Researcher: The target is a DUF1476 domain-containing protein from Sinorhizobium: MELTEREKALEERYILDFERSLRVRERRDSLFAGWAARALDRADATAYADEIADAGRAEAGDDDVLRKVLRDFESAGIPATREQLQEKMRALLFVAAEQLDAESTEARR

The starting antibody Fv, numbered sequentially along each chain, is: VH: QVQLQQPGTELVKPGASVKLSCKASGYTFTSYNMHWVKQRPGQGLEWIGHILAYDGWTNYNEKFKRMATLTVDKSSSTAYMQLSSLTSEDSAVYYCARGLLSGGKLADYWGQGTSVTVSS VL: EIQMTQTTSSLSASLGDRVTISCRASQDSDFGPNWYQQKPDGTVKLLIYYTNKLASGVPSRFSGSGSGTDYSLTISNLEQEDIATYFCQQISNGIVTFGGGTKLEIK

The two are predicted to dock like this:
Amino acid sequence: MELTEREKALEERYILDFERSLRVRERRDSLFAGWAARALDRADATAYADEIADAGRAEAGDDDVLRKVLRDFESAGIPATREQLQEKMRALLFVAAEQLDAESTEARR
Amino acid sequence: QVQLQQPGTELVKPGASVKLSCKASGYTFTSYNMHWVKQRPGQGLEWIGHILAYDGWTNYNEKFKRMATLTVDKSSSTAYMQLSSLTSEDSAVYYCARGLLSGGKLADYWGQGTSVTVSS
Amino acid sequence: EIQMTQTTSSLSASLGDRVTISCRASQDSDFGPNWYQQKPDGTVKLLIYYTNKLASGVPSRFSGSGSGTDYSLTISNLEQEDIATYFCQQISNGIVTFGGGTKLEIK
């Protein structure tokens, strides 16, 4: 009984952590798409965000998104390295986490 | 219409730093990036790096990464490049050039260049 | 990083001539080079982008061609105002590289 209740609590915490990590990454990708759309001077940032989301579905991790943005930047004549784009995505991950935490706090209040 | 205004000359001593300016007009400054290019007398063009005007994101040629720092001031539509620890090999003309008007164009409008002379 | 070589550093030609300036890349590129004109007073402008696309306001006597590693800029019907140094330029893996330049003079 006690061990079963503890196991259920740990499992629920792991599920919530996983679901939060997915929402944080989704927010990060949206922020990254908006940033890249401005760098590319795209008139419709929503359309570019859809292109990024489509690229992100194909494989685990960030590889397809990074390849797409690298190709788009090079095509547009904007010098960028994979490492610098990865650094930008990492920075935006923290921004995304802070935004989601702030939104959760607002919802409780 | 599009203009990139650079001071004509700078005289600096070895070991000093200099901050070069590039004042943009005739377009929406934050919608473009700014490139910086070096040309020694009688030599070709070397790309130093670029900066996105809207958030200050930069990419540098590794050769210049330890001596050059790119910044922007959005309120004055001005891009800056600081060069540090100058030697006589840094005597050159330094151009700013606007990037991204349409796909594939690295630098479509260029400033007149600033001639930097490093001497005692 | 990609190296851009313009083996001809200086070229002389007569008014009305057709002039070809070569640029060789050290490896294949997906997008091909841009070309820039630098006048004797230091003024620089974009002529050609993506190998063969003419920039706005550039006279049609300028053209670009090439593929793989070998590219060229052609000036037909050479005019006095074409006295300049011409540079090819490429982006590869986030690095921008210029060729060494070809100085064009009129006889």

Modeller: All structures and outcomes here are computed predictions about the interface, not measurements.

Researcher: Heavy G104, in CDR-H3, makes a backbone-to-backbone hydrogen bond with target A76. What is the expected outcome of G104L?

Modeller: Probably diminished binding, so the starting design remains the incumbent. The mutant cannot be placed reliably on the target. Such a close backbone approach may leave little room for leucine.

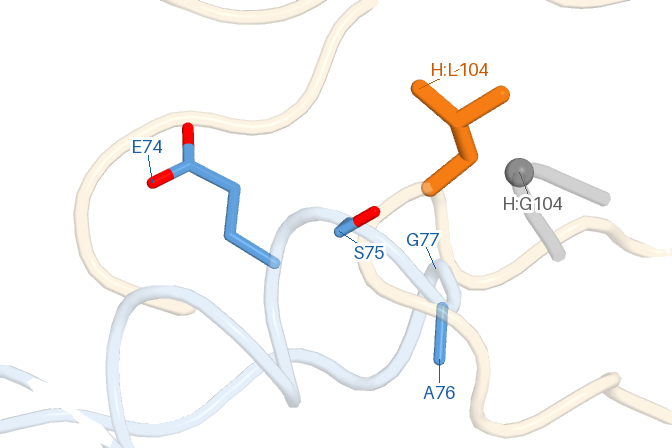
Heavy G104L overlaid on the earlier pose near target E74 to G77, with the old side chain gray, the new one orange and target residues blue. Here and below, any dashes link polar atoms that lie close in one sampled model; the description keeps to bonds found in a majority of the models.

Researcher: Also in CDR-H3, heavy L100 grazes target A76, and heavy L101 has no consistent contact. After L100R and L101T together, how well does the antibody bind?

Modeller: Probably better than before, and both swaps are kept. R100 still only brushes A76, while T101 rests against target A39, L40 and I78 and hydrogen-bonds to the L40 backbone. Those contacts may help, but neither swap can be credited alone.

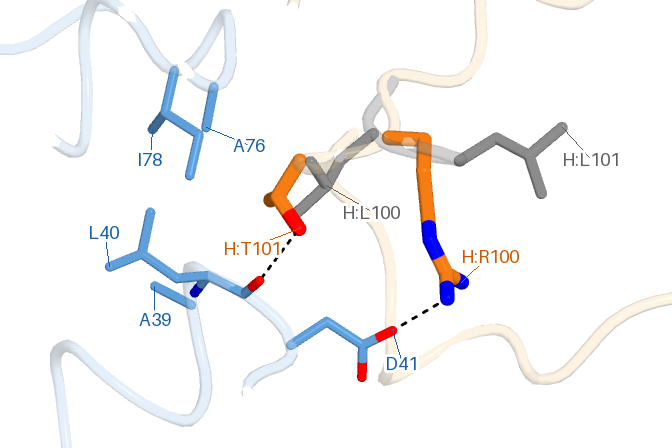
Heavy L100R and L101T near target A39, L40, D41, A76 and I78, with the old binder overlaid on the new pose.

Researcher: Light S92, in CDR-L3, just reaches target E74. Weaker or stronger with S92K?

Modeller: Stronger in the prediction, making this the incumbent. K92 itself hardly meets E74, but neighbouring light I91 now leans against it. A positive charge near the glutamate may be favorable, though no salt bridge appears.

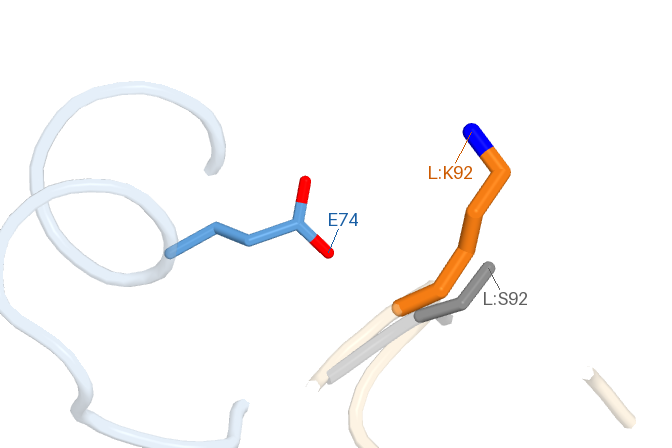
Light S92K beside target E74.

Researcher: Next door, light N93 hydrogen-bonds through its backbone to target E74. What should we expect from N93K?

Modeller: Probably diminished binding, so N93 stays. The lysine only skims target E74, A80 and T81. Light I91 loses its E74 contact, and backbone bonds vanish between light G94 and target A80 and between heavy G104 and target S75. The swap seems to unsettle the surrounding loops.

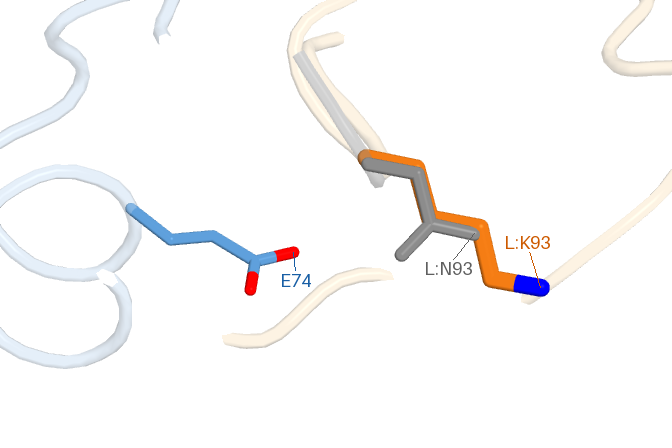
Light N93K beside target E74.

Researcher: In the incumbent, light G94 has that backbone bond to target A80. How well does the G94L mutant bind?

Modeller: Probably far less well, and it is dropped. No dependable binding arrangement emerges. Leucine may crowd the target loop, or CDR-L3 may need backbone angles that only glycine adopts easily.

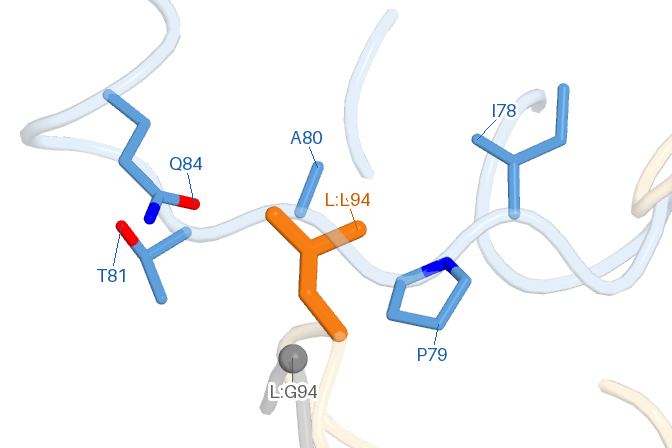
Light G94L overlaid on the earlier pose near target I78 to T81 and Q84.

Researcher: Heavy T101 touches target L40 and hydrogen-bonds to its backbone. Weaker or stronger with T101N?

Modeller: Neither, by prediction, so threonine stays. Asparagine bonds to the backbone of target A39 instead and contacts L40, D41 and I78. Either small polar residue apparently finds a backbone partner here.

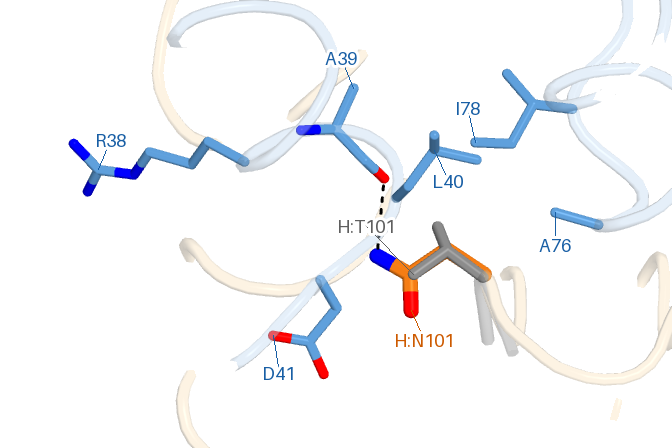
Heavy T101N near target R38 to D41, A76 and I78.

Researcher: Back at light G94, with its backbone bond to target A80, what is the expected outcome of G94S?

Modeller: Probably greatly diminished binding; the incumbent stands. The mutant's placement is again uncertain. Since even serine is poorly tolerated, I infer a need for glycine's flexibility or its lack of a side chain.

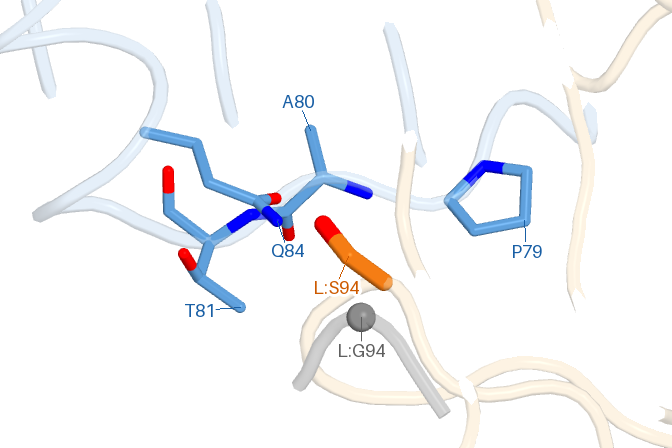
Light G94S overlaid on the earlier pose near target P79, A80, T81 and Q84.

Researcher: Heavy Y54, in CDR-H2, lies against target W35, R38 and A39, and hydrogen-bonds to W35 and its backbone. How does Y54F fare?

Modeller: It probably binds better than before, and becomes the incumbent. Phenylalanine keeps the packing and gives up the hydrogen bonds. Those bonds may not have repaid the cost of stripping water from the hydroxyl.

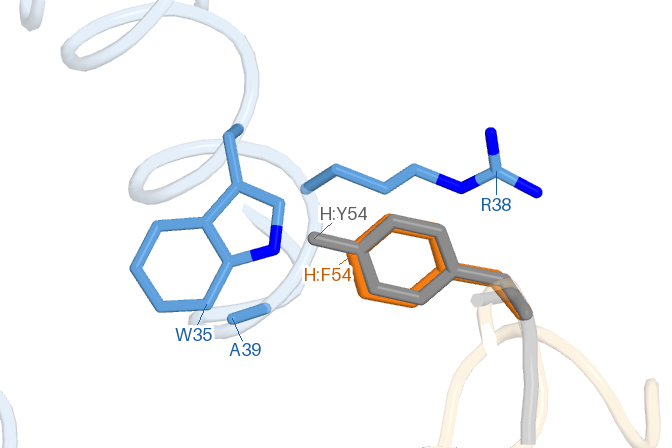
Heavy Y54F beside target W35, R38 and A39.

Researcher: Heavy F54 now covers that patch, and light G94 still bonds to target A80. Weaker or stronger with heavy F54I plus light G94R?

Modeller: Much weaker, as modelled, and neither is kept. There is no trustworthy pose to inspect. Losing the glycine is a suspect, given the earlier mutants, but this pair cannot separate the effects.

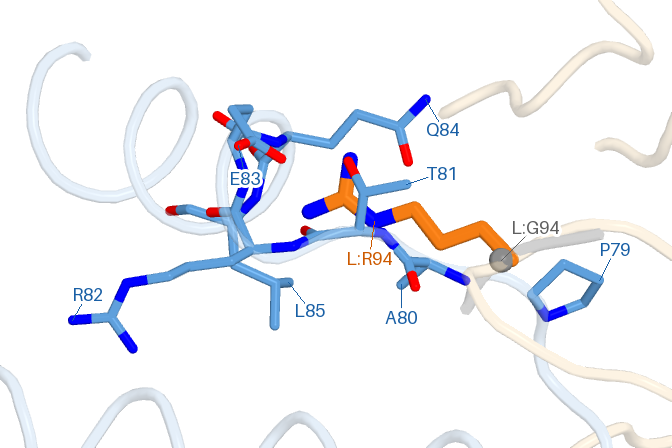
Light G94R overlaid on the earlier pose near target P79 to L85.

Researcher: What is expected from heavy F54I alone, replacing the ring that meets target W35, R38 and A39?

Modeller: Probably sharply diminished binding, so F54 remains. Isoleucine touches only R38. Its branched shape seems unable to cover the patch as a flat ring does, so hydrophobicity alone is not enough.

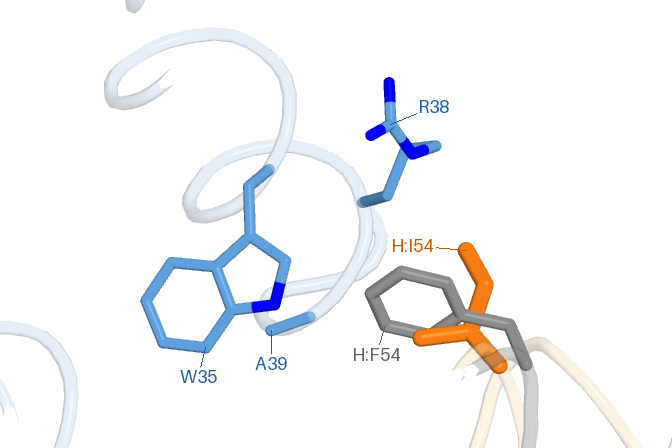
Heavy F54I beside target W35, R38 and A39.

Researcher: Heavy N59, in CDR-H2, touches target Q84 and hydrogen-bonds to it. After N59V, how well does the antibody bind?

Modeller: Probably better than before, and valine joins the incumbent. It still sits against Q84, without the hydrogen bond, and the bond from light G94 to target A80 also disappears. The contacts don't explain the gain, but they suggest that glycine matters for something beyond that bond.

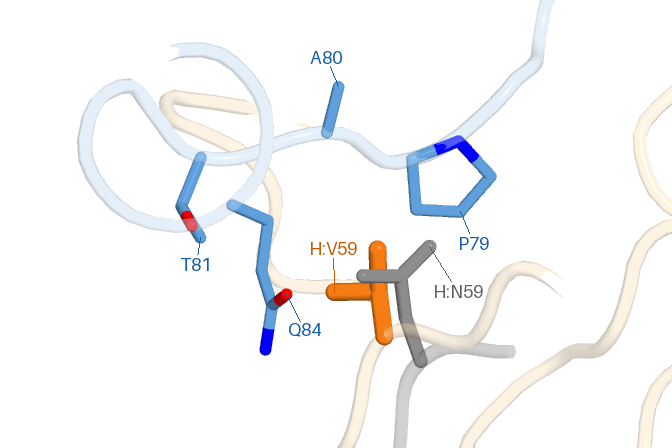
Heavy N59V near target P79, A80, T81 and Q84.

Researcher: Heavy L52, in the same loop, rests on target W35. Weaker or stronger with L52N?

Modeller: Far weaker in the prediction, so leucine stays. The mutant has no well-defined position on the target. A polar amide is plausibly a poor substitute for a nonpolar surface against tryptophan.

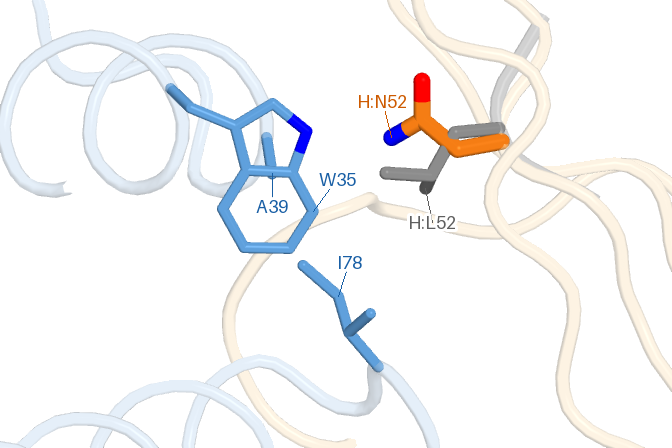
Heavy L52N overlaid on the earlier pose near target W35, A39 and I78.

Researcher: In the incumbent, heavy R100 forms a salt bridge with target D41. What is the expected outcome of R100V?

Modeller: Probably unchanged binding, and arginine is retained. Valine loses the bridge and only grazes target A76. The charge pair seems to add little, perhaps because water competes for both partners.

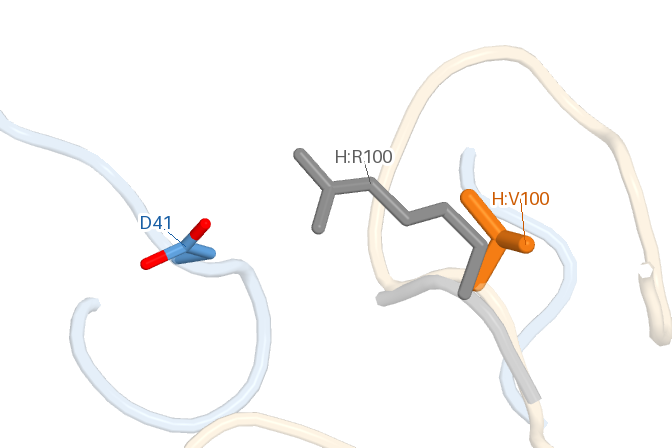
Heavy R100V near target D41.

Researcher: Returning to heavy F54, against target W35, R38 and A39, how well does the F54D mutant bind?

Modeller: Probably about as well as before, so the incumbent keeps F54. Aspartate trades the packing for a salt bridge with R38, and light G94 regains its bond to target A80. These may offset the lost ring, compensation that isoleucine lacked.

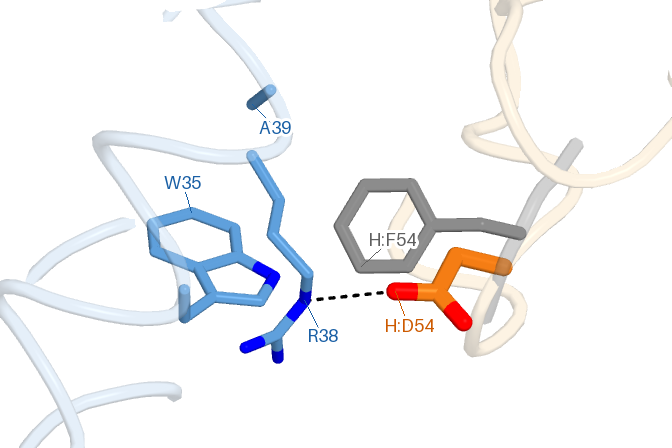
Heavy F54D beside target W35, R38 and A39.

Researcher: Light Y50, in CDR-L2, hydrogen-bonds to the backbone of target S75. Weaker or stronger with Y50R?

Modeller: Neither is predicted, and tyrosine stays. Arginine keeps that bond and adds another to S75, while light N93 loses its bond to target E74. The gain and loss may cancel.

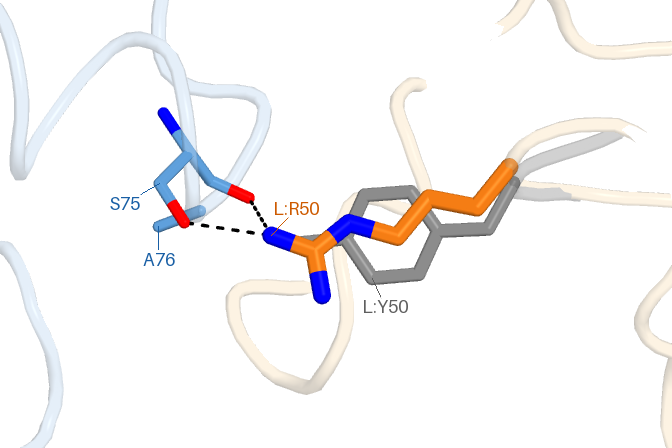
Light Y50R beside target S75 and A76.

Researcher: Which design comes out best overall?

Modeller: The one carrying heavy Y54F, N59V, L100R and L101T with light S92K. Its interface is modelled with confidence, and it is predicted to bind far better than the start: VH: QVQLQQPGTELVKPGASVKLSCKASGYTFTSYNMHWVKQRPGQGLEWIGHILAFDGWTVYNEKFKRMATLTVDKSSSTAYMQLSSLTSEDSAVYYCARGRTSGGKLADYWGQGTSVTVSS VL: EIQMTQTTSSLSASLGDRVTISCRASQDSDFGPNWYQQKPDGTVKLLIYYTNKLASGVPSRFSGSGSGTDYSLTISNLEQEDIATYFCQQIKNGIVTFGGGTKLEIK

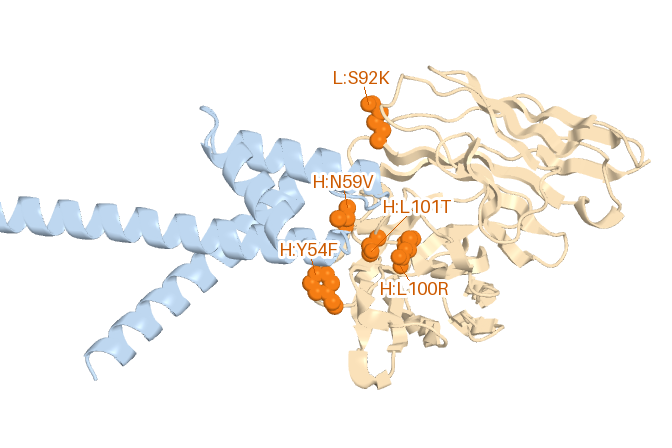
The whole final complex, with the target pale blue, the binder pale orange and the changed side chains as orange spheres.

Researcher: What does this target want from a binder?

Modeller: The predictions favor a snug, largely nonpolar fit around target W35 and P79. Heavy L52, F54 and W57 gather at W35, with heavy D55 bonding to it and pairing with target K88. Heavy H35, W47, H50 and L106 and light I91 surround P79, while light F31 lies against target E74 and S75. Of these, only heavy 52 and 54 are probed by swaps.

They favor leucine at heavy 52, phenylalanine or an R38-pairing aspartate at heavy 54, and valine at heavy 59 against target Q84. Threonine or asparagine suits heavy 101 near target L40, and lysine suits light 92 near E74. Heavy 100 accepts arginine or valine, and light 50 tyrosine or arginine.

They argue against replacing the glycines at light 94 and heavy 104, and against asparagine at heavy 52, isoleucine at heavy 54 and lysine at light 93. Here, preserving loop shape and packing appears to matter more than collecting hydrogen bonds.